Engineer: The target is a thioredoxin-dependent peroxiredoxin from Gammaproteobacteria. How does a small helical binder grip a site that mixes charged side chains with prolines and an aromatic loop?

Target: MEKLPEFDVAMTPDTRLSHDQVIGHRSIFYFYPKDSTPGCTREGRDFAAVHGELQRRGVQIYGVSRDSLKSHLNFQQKQELPFPLLSDPDETLCNAFGVIGEKNMYGRKVRGVIRSTFLFEHDGKLLREWRQVKVPGHVDAVIAALDELPDAAA

Starting minibinder: SEEEEDEEARFILEQILEDMRENMVLFRQFLRYVRNGKLTPRQAADEYRAHMREFRRLFRAMRNFQREQAQRAYRRNQ

Modelled complex:
């Protein structure tokens, strides 16, 4: 994947997001397996903790999972996540980003979202990607990657 | 073969233990956030419950693994 894929998906609280609405700002899309699990809760809180810094840099952030919009609203409210969540129950967005994988989970094949993060330039060019993410330290690595890039406004 | 079965079992056990270790790492980070006042009481309660659900899931996975190993051992002695 070299650029932001085309998409149109449901977004919290009650609207939609299309790929053309993302153009104009640097953006982060982070994909996670399921609302309200420990890793996904911690990752969301970690991004929330740096959200002010992302806003200061003009970087938009979106969390993505296959959960319903209703589940996202509950998760967002309980964890006070200051950024929108994208609802992808039919996996259209996940497949466009290539983040669905098969995992051998305790002797069973399980198909689901592989934790991944993508950073895009204001024109939709892919700047960085992280696949098979481990949550501890991940958000710090994303911020460090932004520090390594030229300022978009400059 | 028995060797293939033993290799699969070892891999499954390692997966369960690794996921247990990961949840412990996240749980310790959570406790630090609570100590440092980074979470509201509601956020702390919700995150605690999420960790407990995950520990219960992993306990069930280990119990199922142990049952499967007992059944395998029984078959090998027939």
């Amino acid at each position: 994947m070299e650029k932001l894929p085309e998409f149109d998906v449901a977004m919290t609280p009650d609207t939609r997001l299309s790929h053309d609405q993302v153009i104009g700002h640097r953006s982060i899309f982070y994909f996670y397996p399921k609302d309200s699990t420990p890793g996904c809760t911690r990752e969301g809180r970690d991004f929330a903790a740096v959200h002010g810094e992302l806003q200061r840099r003009g970087v938009q952030i979106y969390g993505v999972s296959r959960d319903s919009l209703k589940s996202h609203l509950n998760f967002q409210q309980k964890q006070e996540l200051p950024f929108p969540l994208l609802s992808d129950p039919d996996e259209t967005l996940c497949n466009a980003f290539g983040v669905i994988g098969e995992k051998n989970m305790y002797g069973r094949k399980v198909r689901g979202v592989i934790r991944s993060t993508f950073l895009f330039e204001h024109d939709g060019k892919l700047l960085r990607e992280w696949r098979q993410v481990k949550v501890p330290g991940h958000v710090d690595a994303v911020i460090a990657a932004l520090d390594e890039l030229p300022d978009a406004a400059a | 073969s028995e060797e293939e079965e033993d290799e699969e079992a070892r891999f499954i056990l390692e997966q369960i233990l690794e996921d247990m270790r990961e949840n412990m790492v996240l749980f310790r980070q959570f406790l630090r956030y609570v100590r440092n006042g980074k979470l509201t009481p509601r956020q702390a309660a919700d995150e605690y419950r999420a960790h407990m659900r995950e520990f219960r899931r992993l306990f069930r996975a280990m119990r199922n693994f142990q049952r499967e190993q007992a059944q395998r051992a029984y078959r090998r002695n027939q």

Analyst: It has to cover nonpolar surface without stranding polar groups. Initially, the binder's first helix meets the loop around target Y106, and its second crosses target P38 and T41. Every structure and binding outcome here is computed, not measured.

Engineer: Each design edits the best so far, the incumbent. What does Q29→E do in the first helix?

Analyst: Computed binding holds level, so the starting design stays. Q29 grazes target R42 and P136, while glutamate forms a salt bridge with that arginine. Lost contacts elsewhere, including binder Y33's hydrogen bond to target D46, may offset it.

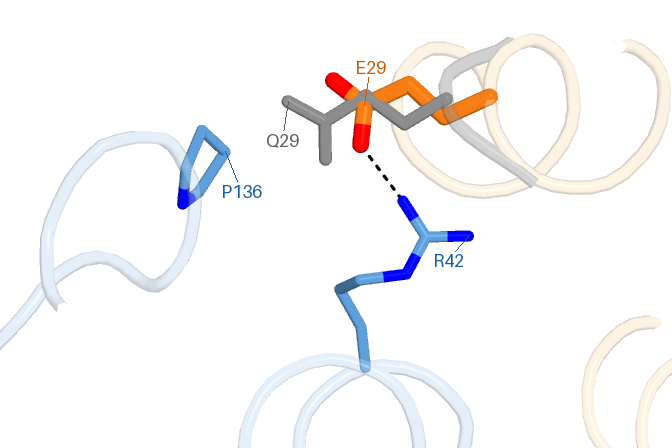
Q29→E near target R42 and P136, with the old side chain gray, the new orange and target residues blue. Only one of the repeated predictions is pictured each time, with dashes for its possible hydrogen bonds; the discussion ignores those that don't recur across predictions.

Engineer: And Q15→Y with L39→A, in the connecting loop?

Analyst: The pair comes out behind in the prediction, with no reliable placement. Q15 hydrogen-bonds to the backbone of target N104 and Y106, whereas L39 only brushes the target. Losing the amide is the likelier cost.

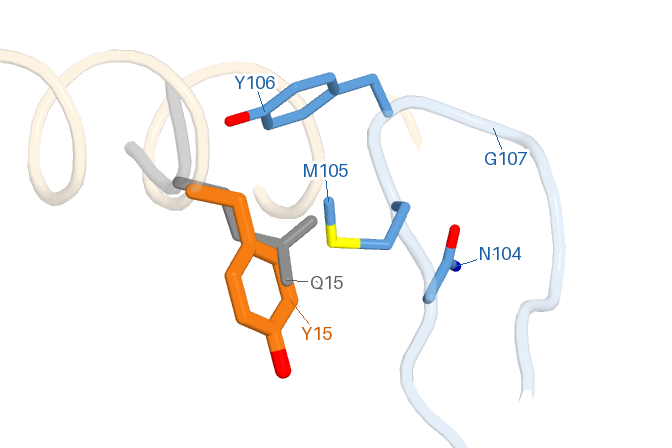
Q15→Y beside target N104, M105, Y106 and G107.

Engineer: What about H51→I in the second helix?

Analyst: Computed binding goes up, making this the incumbent. Both side chains rest against target P38, but isoleucine's hydrocarbon probably suits the nonpolar proline ring better than a polar imidazole does.

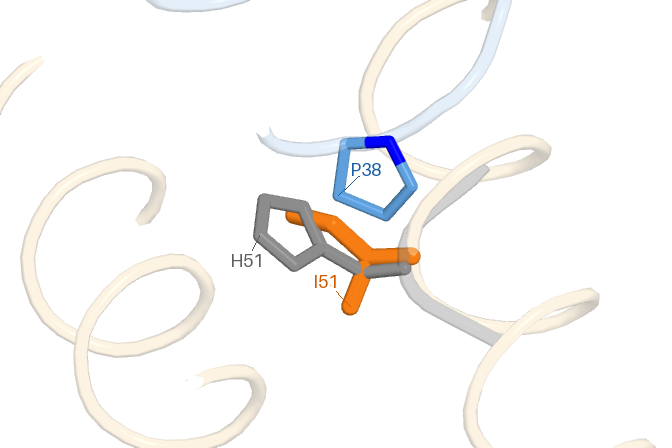
H51→I beside target P38.

Engineer: Suppose we combine D19→E and E47→W.

Analyst: That is predicted to be very harmful, and the binding geometry becomes uncertain. D19 hydrogen-bonds to target Y106, and E47 lies against target T41 while pairing with target R42. Lengthening one acid or replacing the other with a bulky ring could be responsible.

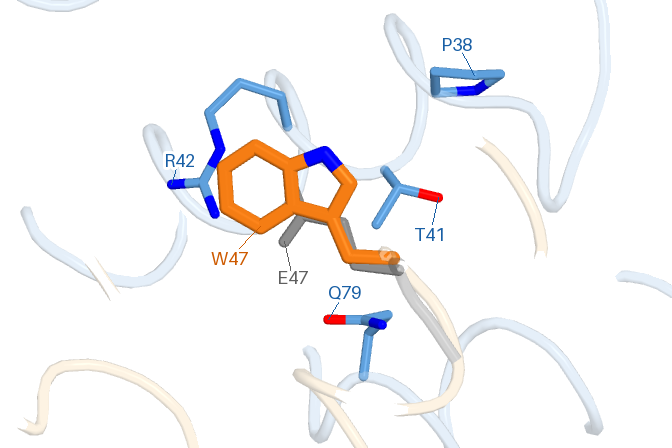
E47→W overlaid on the earlier pose, near target P38, T41, R42 and Q79.

Engineer: How do Q43→E and E47→P fare?

Analyst: They fall far behind in the prediction, without a dependable pose. Q43 hydrogen-bonds to the backbone of target Q79, and glutamate lacks its donor group. Proline removes the E47 salt bridge and may distort the helix.

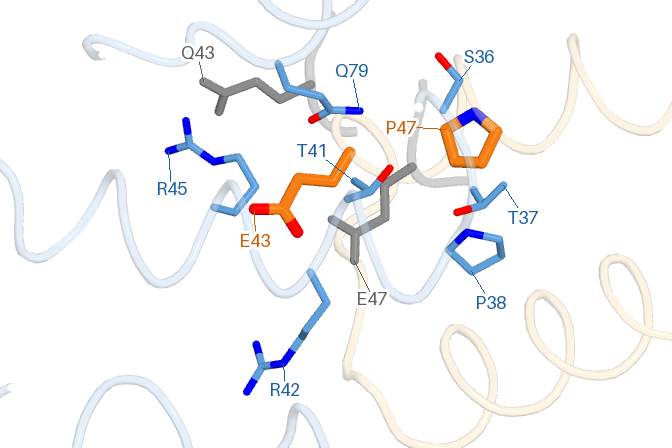
Q43→E and E47→P near target T41, R42, R45 and Q79.

Engineer: What about two lysines, L26→K and R57→K?

Analyst: Computed binding drops steeply, and no arrangement is convincing. L26 contacts target P38 and R42, where lysine would bring positive charge to a proline and an arginine. R57's hydrogen bond to target Y106 is also at stake.

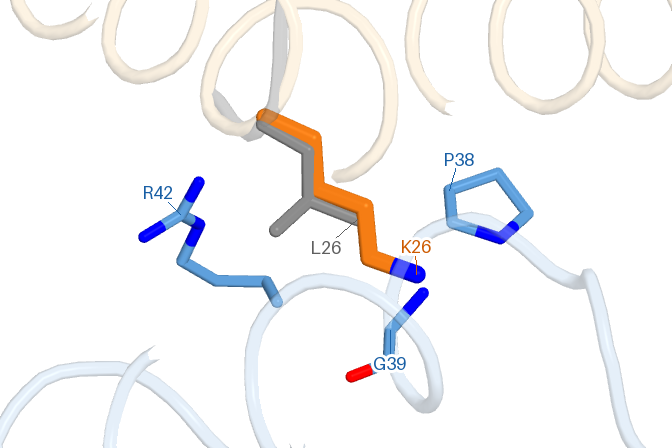
L26→K overlaid on the earlier pose, near target P38, G39 and R42.

Engineer: And R57→K with Y33→L?

Analyst: This pair is predicted to be harmless, but the incumbent stays. Leucine leans on target R42 as tyrosine does, while K57 gives up the hydrogen bond to target Y106. That tolerance points to L26→K as the previous design's problem.

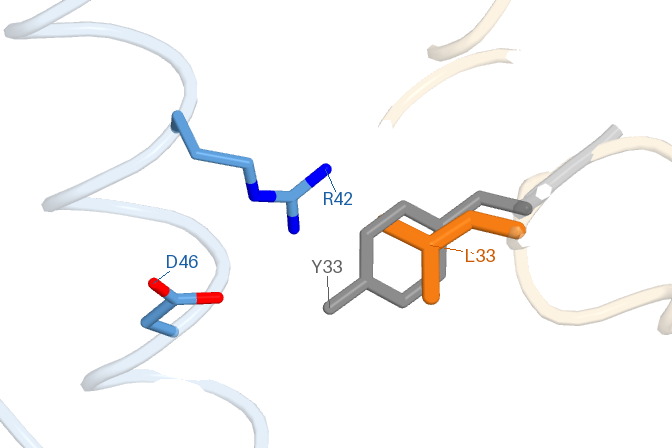
Y33→L near target R42 and D46.

Engineer: What does Q29→R do alone?

Analyst: It comes out far behind in the prediction, with no trustworthy pose. Q29 lies against target R42 in the incumbent, so repulsion between arginines is plausible, especially as glutamate is tolerated here.

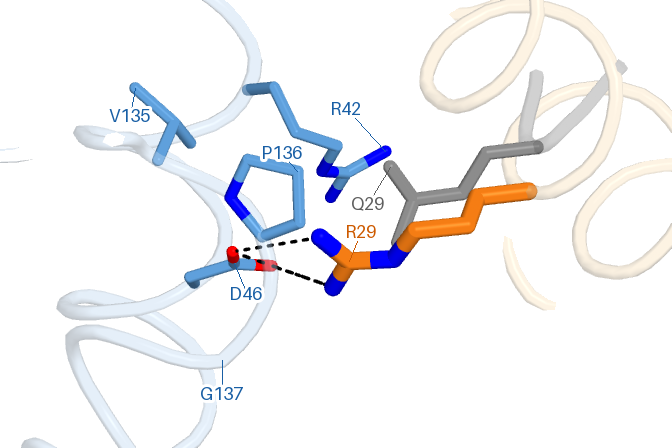
Q29→R near target R42, D46, V135 and P136.

Engineer: How about L26→M with D46→S?

Analyst: Computed binding goes down. Methionine keeps leucine's contact with target R42 but loses P38. Serine keeps the hydrogen bond to target Q79 but loses K78. Either loss could matter.

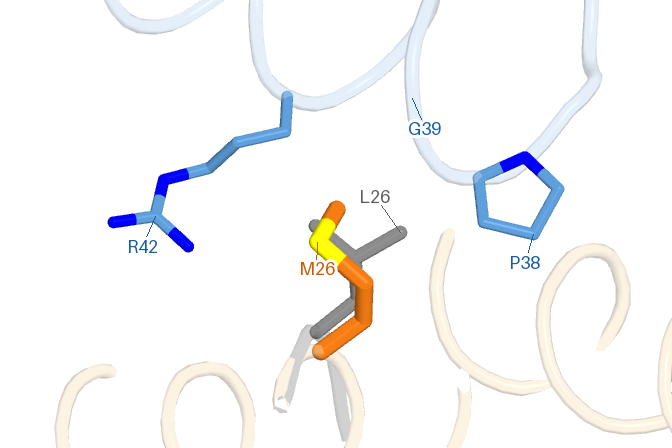
L26→M near target P38, G39 and R42.

Engineer: And E47→Y with Q66→L?

Analyst: The prediction puts them far behind and cannot settle the binder's position. Q66 has no consistent target contact, so suspicion falls on tyrosine, which cannot replace E47's salt bridge to target R42.

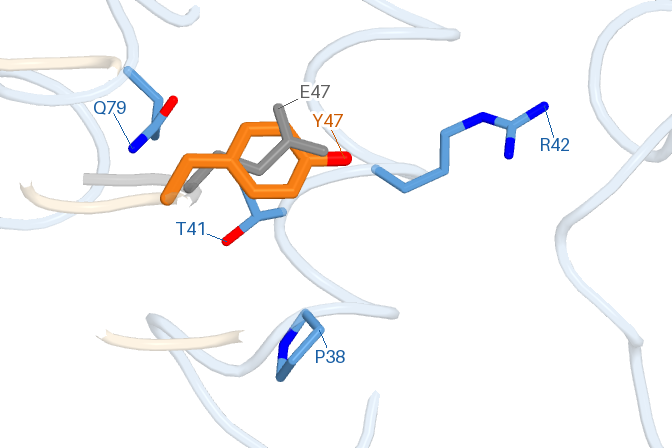
E47→Y near target P38, T41, R42 and Q79.

Engineer: What happens with A50→R?

Analyst: It is predicted to be severely harmful, leaving the pose unresolved. Alanine sits against target T37 and P38, where there is probably no room for a long, charged side chain.

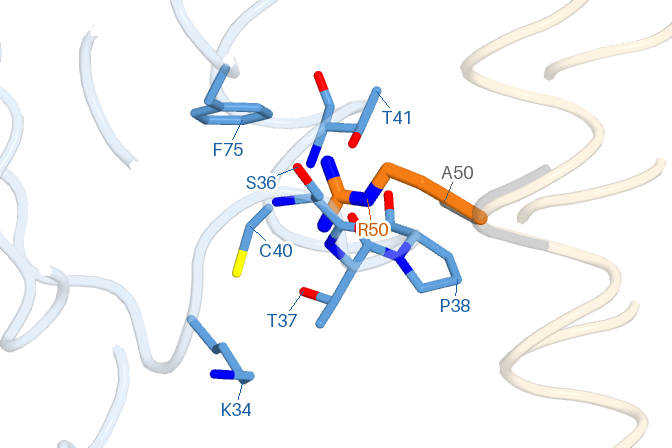
A50→R overlaid on the earlier pose, near target S36, T37, P38 and T41.

Engineer: What about L26→F together with Q29→E?

Analyst: This design comes out ahead in the prediction and becomes the incumbent. Leucine touches target P38 and R42, whereas phenylalanine spans target P38, G39 and V135. E29 loses glutamine's contact with target R42 and has no stable partner. Broader nonpolar coverage by the ring seems the likelier benefit, though the edits come together.

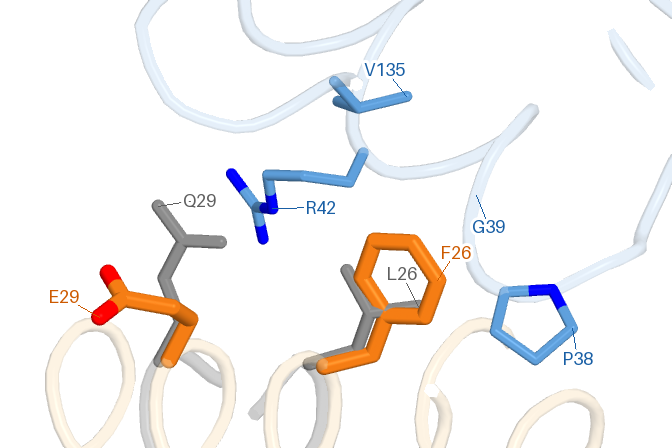
L26→F and Q29→E near target P38, G39, R42 and V135.

Engineer: And F26→L with R42→E, at the binder's own position 42?

Analyst: Computed binding declines, so F26 stays. Leucine no longer reaches target V135, and E42 only skims target K78, which binder R42 rests against. A new salt bridge from binder E22 to target K134 does not compensate. This fits a role for the ring without isolating it.

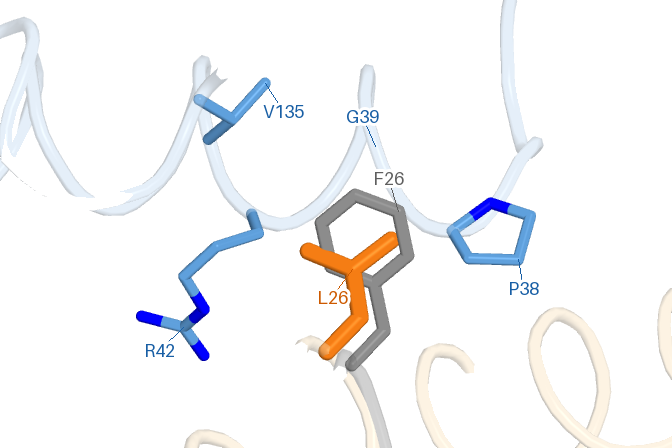
F26→L near target P38, G39, R42 and V135.

Engineer: What do Y33→D and the loop edit T40→S give?

Analyst: They are predicted to be helpful, and both carry forward. Tyrosine merely rests against target R42, but aspartate forms salt bridges with target R42 and R45. Serine hydrogen-bonds to target E80, which threonine hardly reaches. Binder E29 now pairs with target R42 too. Better charge matching and the loop bond may both contribute.

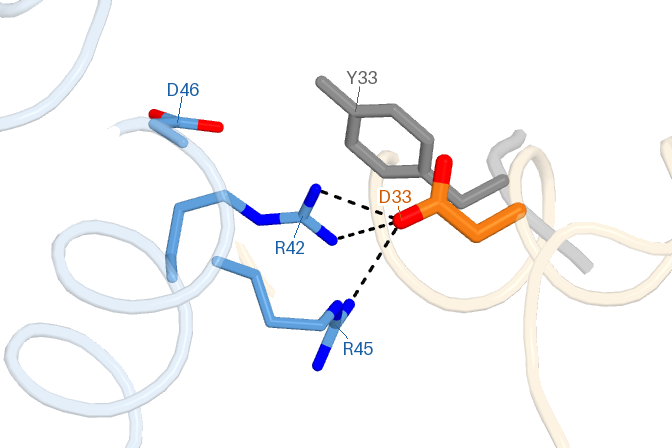
Y33→D near target R42, R45 and D46.

Engineer: How does E47→K alone compare?

Analyst: Computed binding plunges, and no credible pose remains. E47 now bridges target R42 and R45, so lysine presumably turns attraction into repulsion. This edit isolates position 47, and the loss of its acid fits the tryptophan, proline and tyrosine designs too.

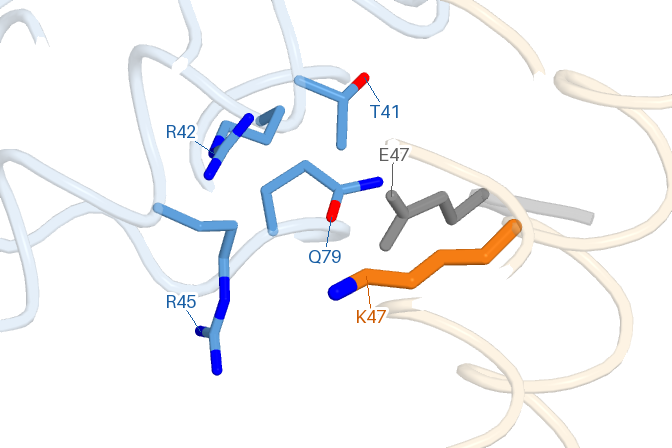
E47→K near target T41, R42, R45 and Q79.

Engineer: And F26→K with E29→K?

Analyst: They land far behind in the prediction, with the placement in doubt. The ring covering target P38, G39 and V135 goes, as does E29's salt bridge. Two added positive charges near target R42 probably compound those losses.

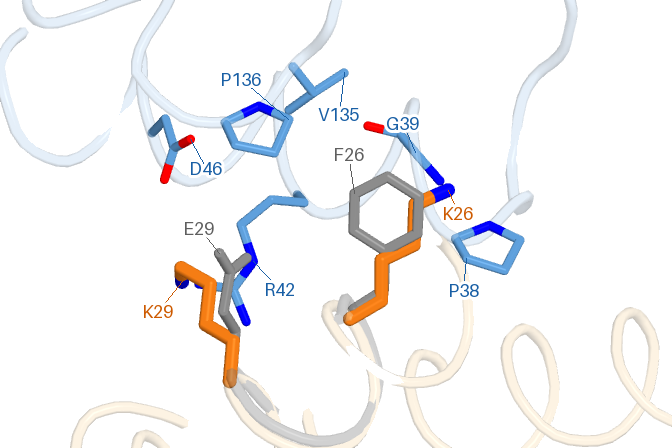
F26→K and E29→K overlaid on the earlier pose, near target P38, G39, R42 and V135.

Engineer: What about D33→Q with R57→L?

Analyst: Computed binding is essentially unchanged, and the incumbent stays. Glutamine trades D33's salt bridges for a hydrogen bond to target R42, and leucine loses R57's bond to target Y106. New contacts may compensate: binder L58 meets target Y106, and binder D46 pairs with target K78.

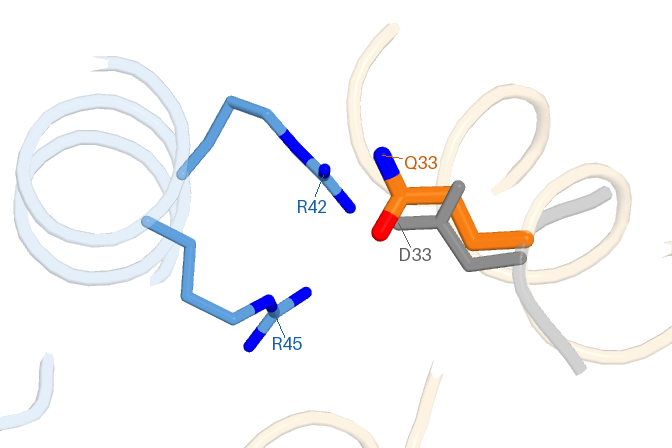
D33→Q near target R42 and R45.

Engineer: Which design is best overall?

Analyst: The one carrying L26→F, Q29→E, Y33→D, T40→S and H51→I. It comes out far ahead of the start in the prediction, with a confidently modelled interface.

Final minibinder: SEEEEDEEARFILEQILEDMRENMVFFREFLRDVRNGKLSPRQAADEYRAIMREFRRLFRAMRNFQREQAQRAYRRNQ

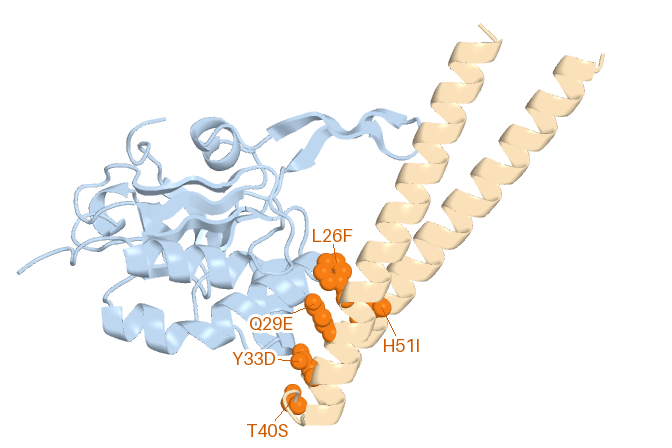
The final complex, with the target pale blue, the binder pale orange and side chains that differ from the start as orange spheres.

Engineer: So what does this target want from a binder?

Analyst: The predictions favor nonpolar cover around target P38: isoleucine at binder position 51, a small residue at 50 and probably phenylalanine at 26, reaching target V135. They favor acids facing target R42 and R45, above all binder E47. Binder E29 and D33 join that cluster, although neutral residues can serve there.

Binder Q15 and D19 hydrogen-bond to the target's Y106 loop, and binder S40 and Q43 to target E80 and Q79. These look worth keeping, though none is tested alone, while position 57 appears tolerant. The predictions argue against positive charge at binder positions 26, 29 and 47, a long side chain such as arginine at 50, and giving up the acid at 47.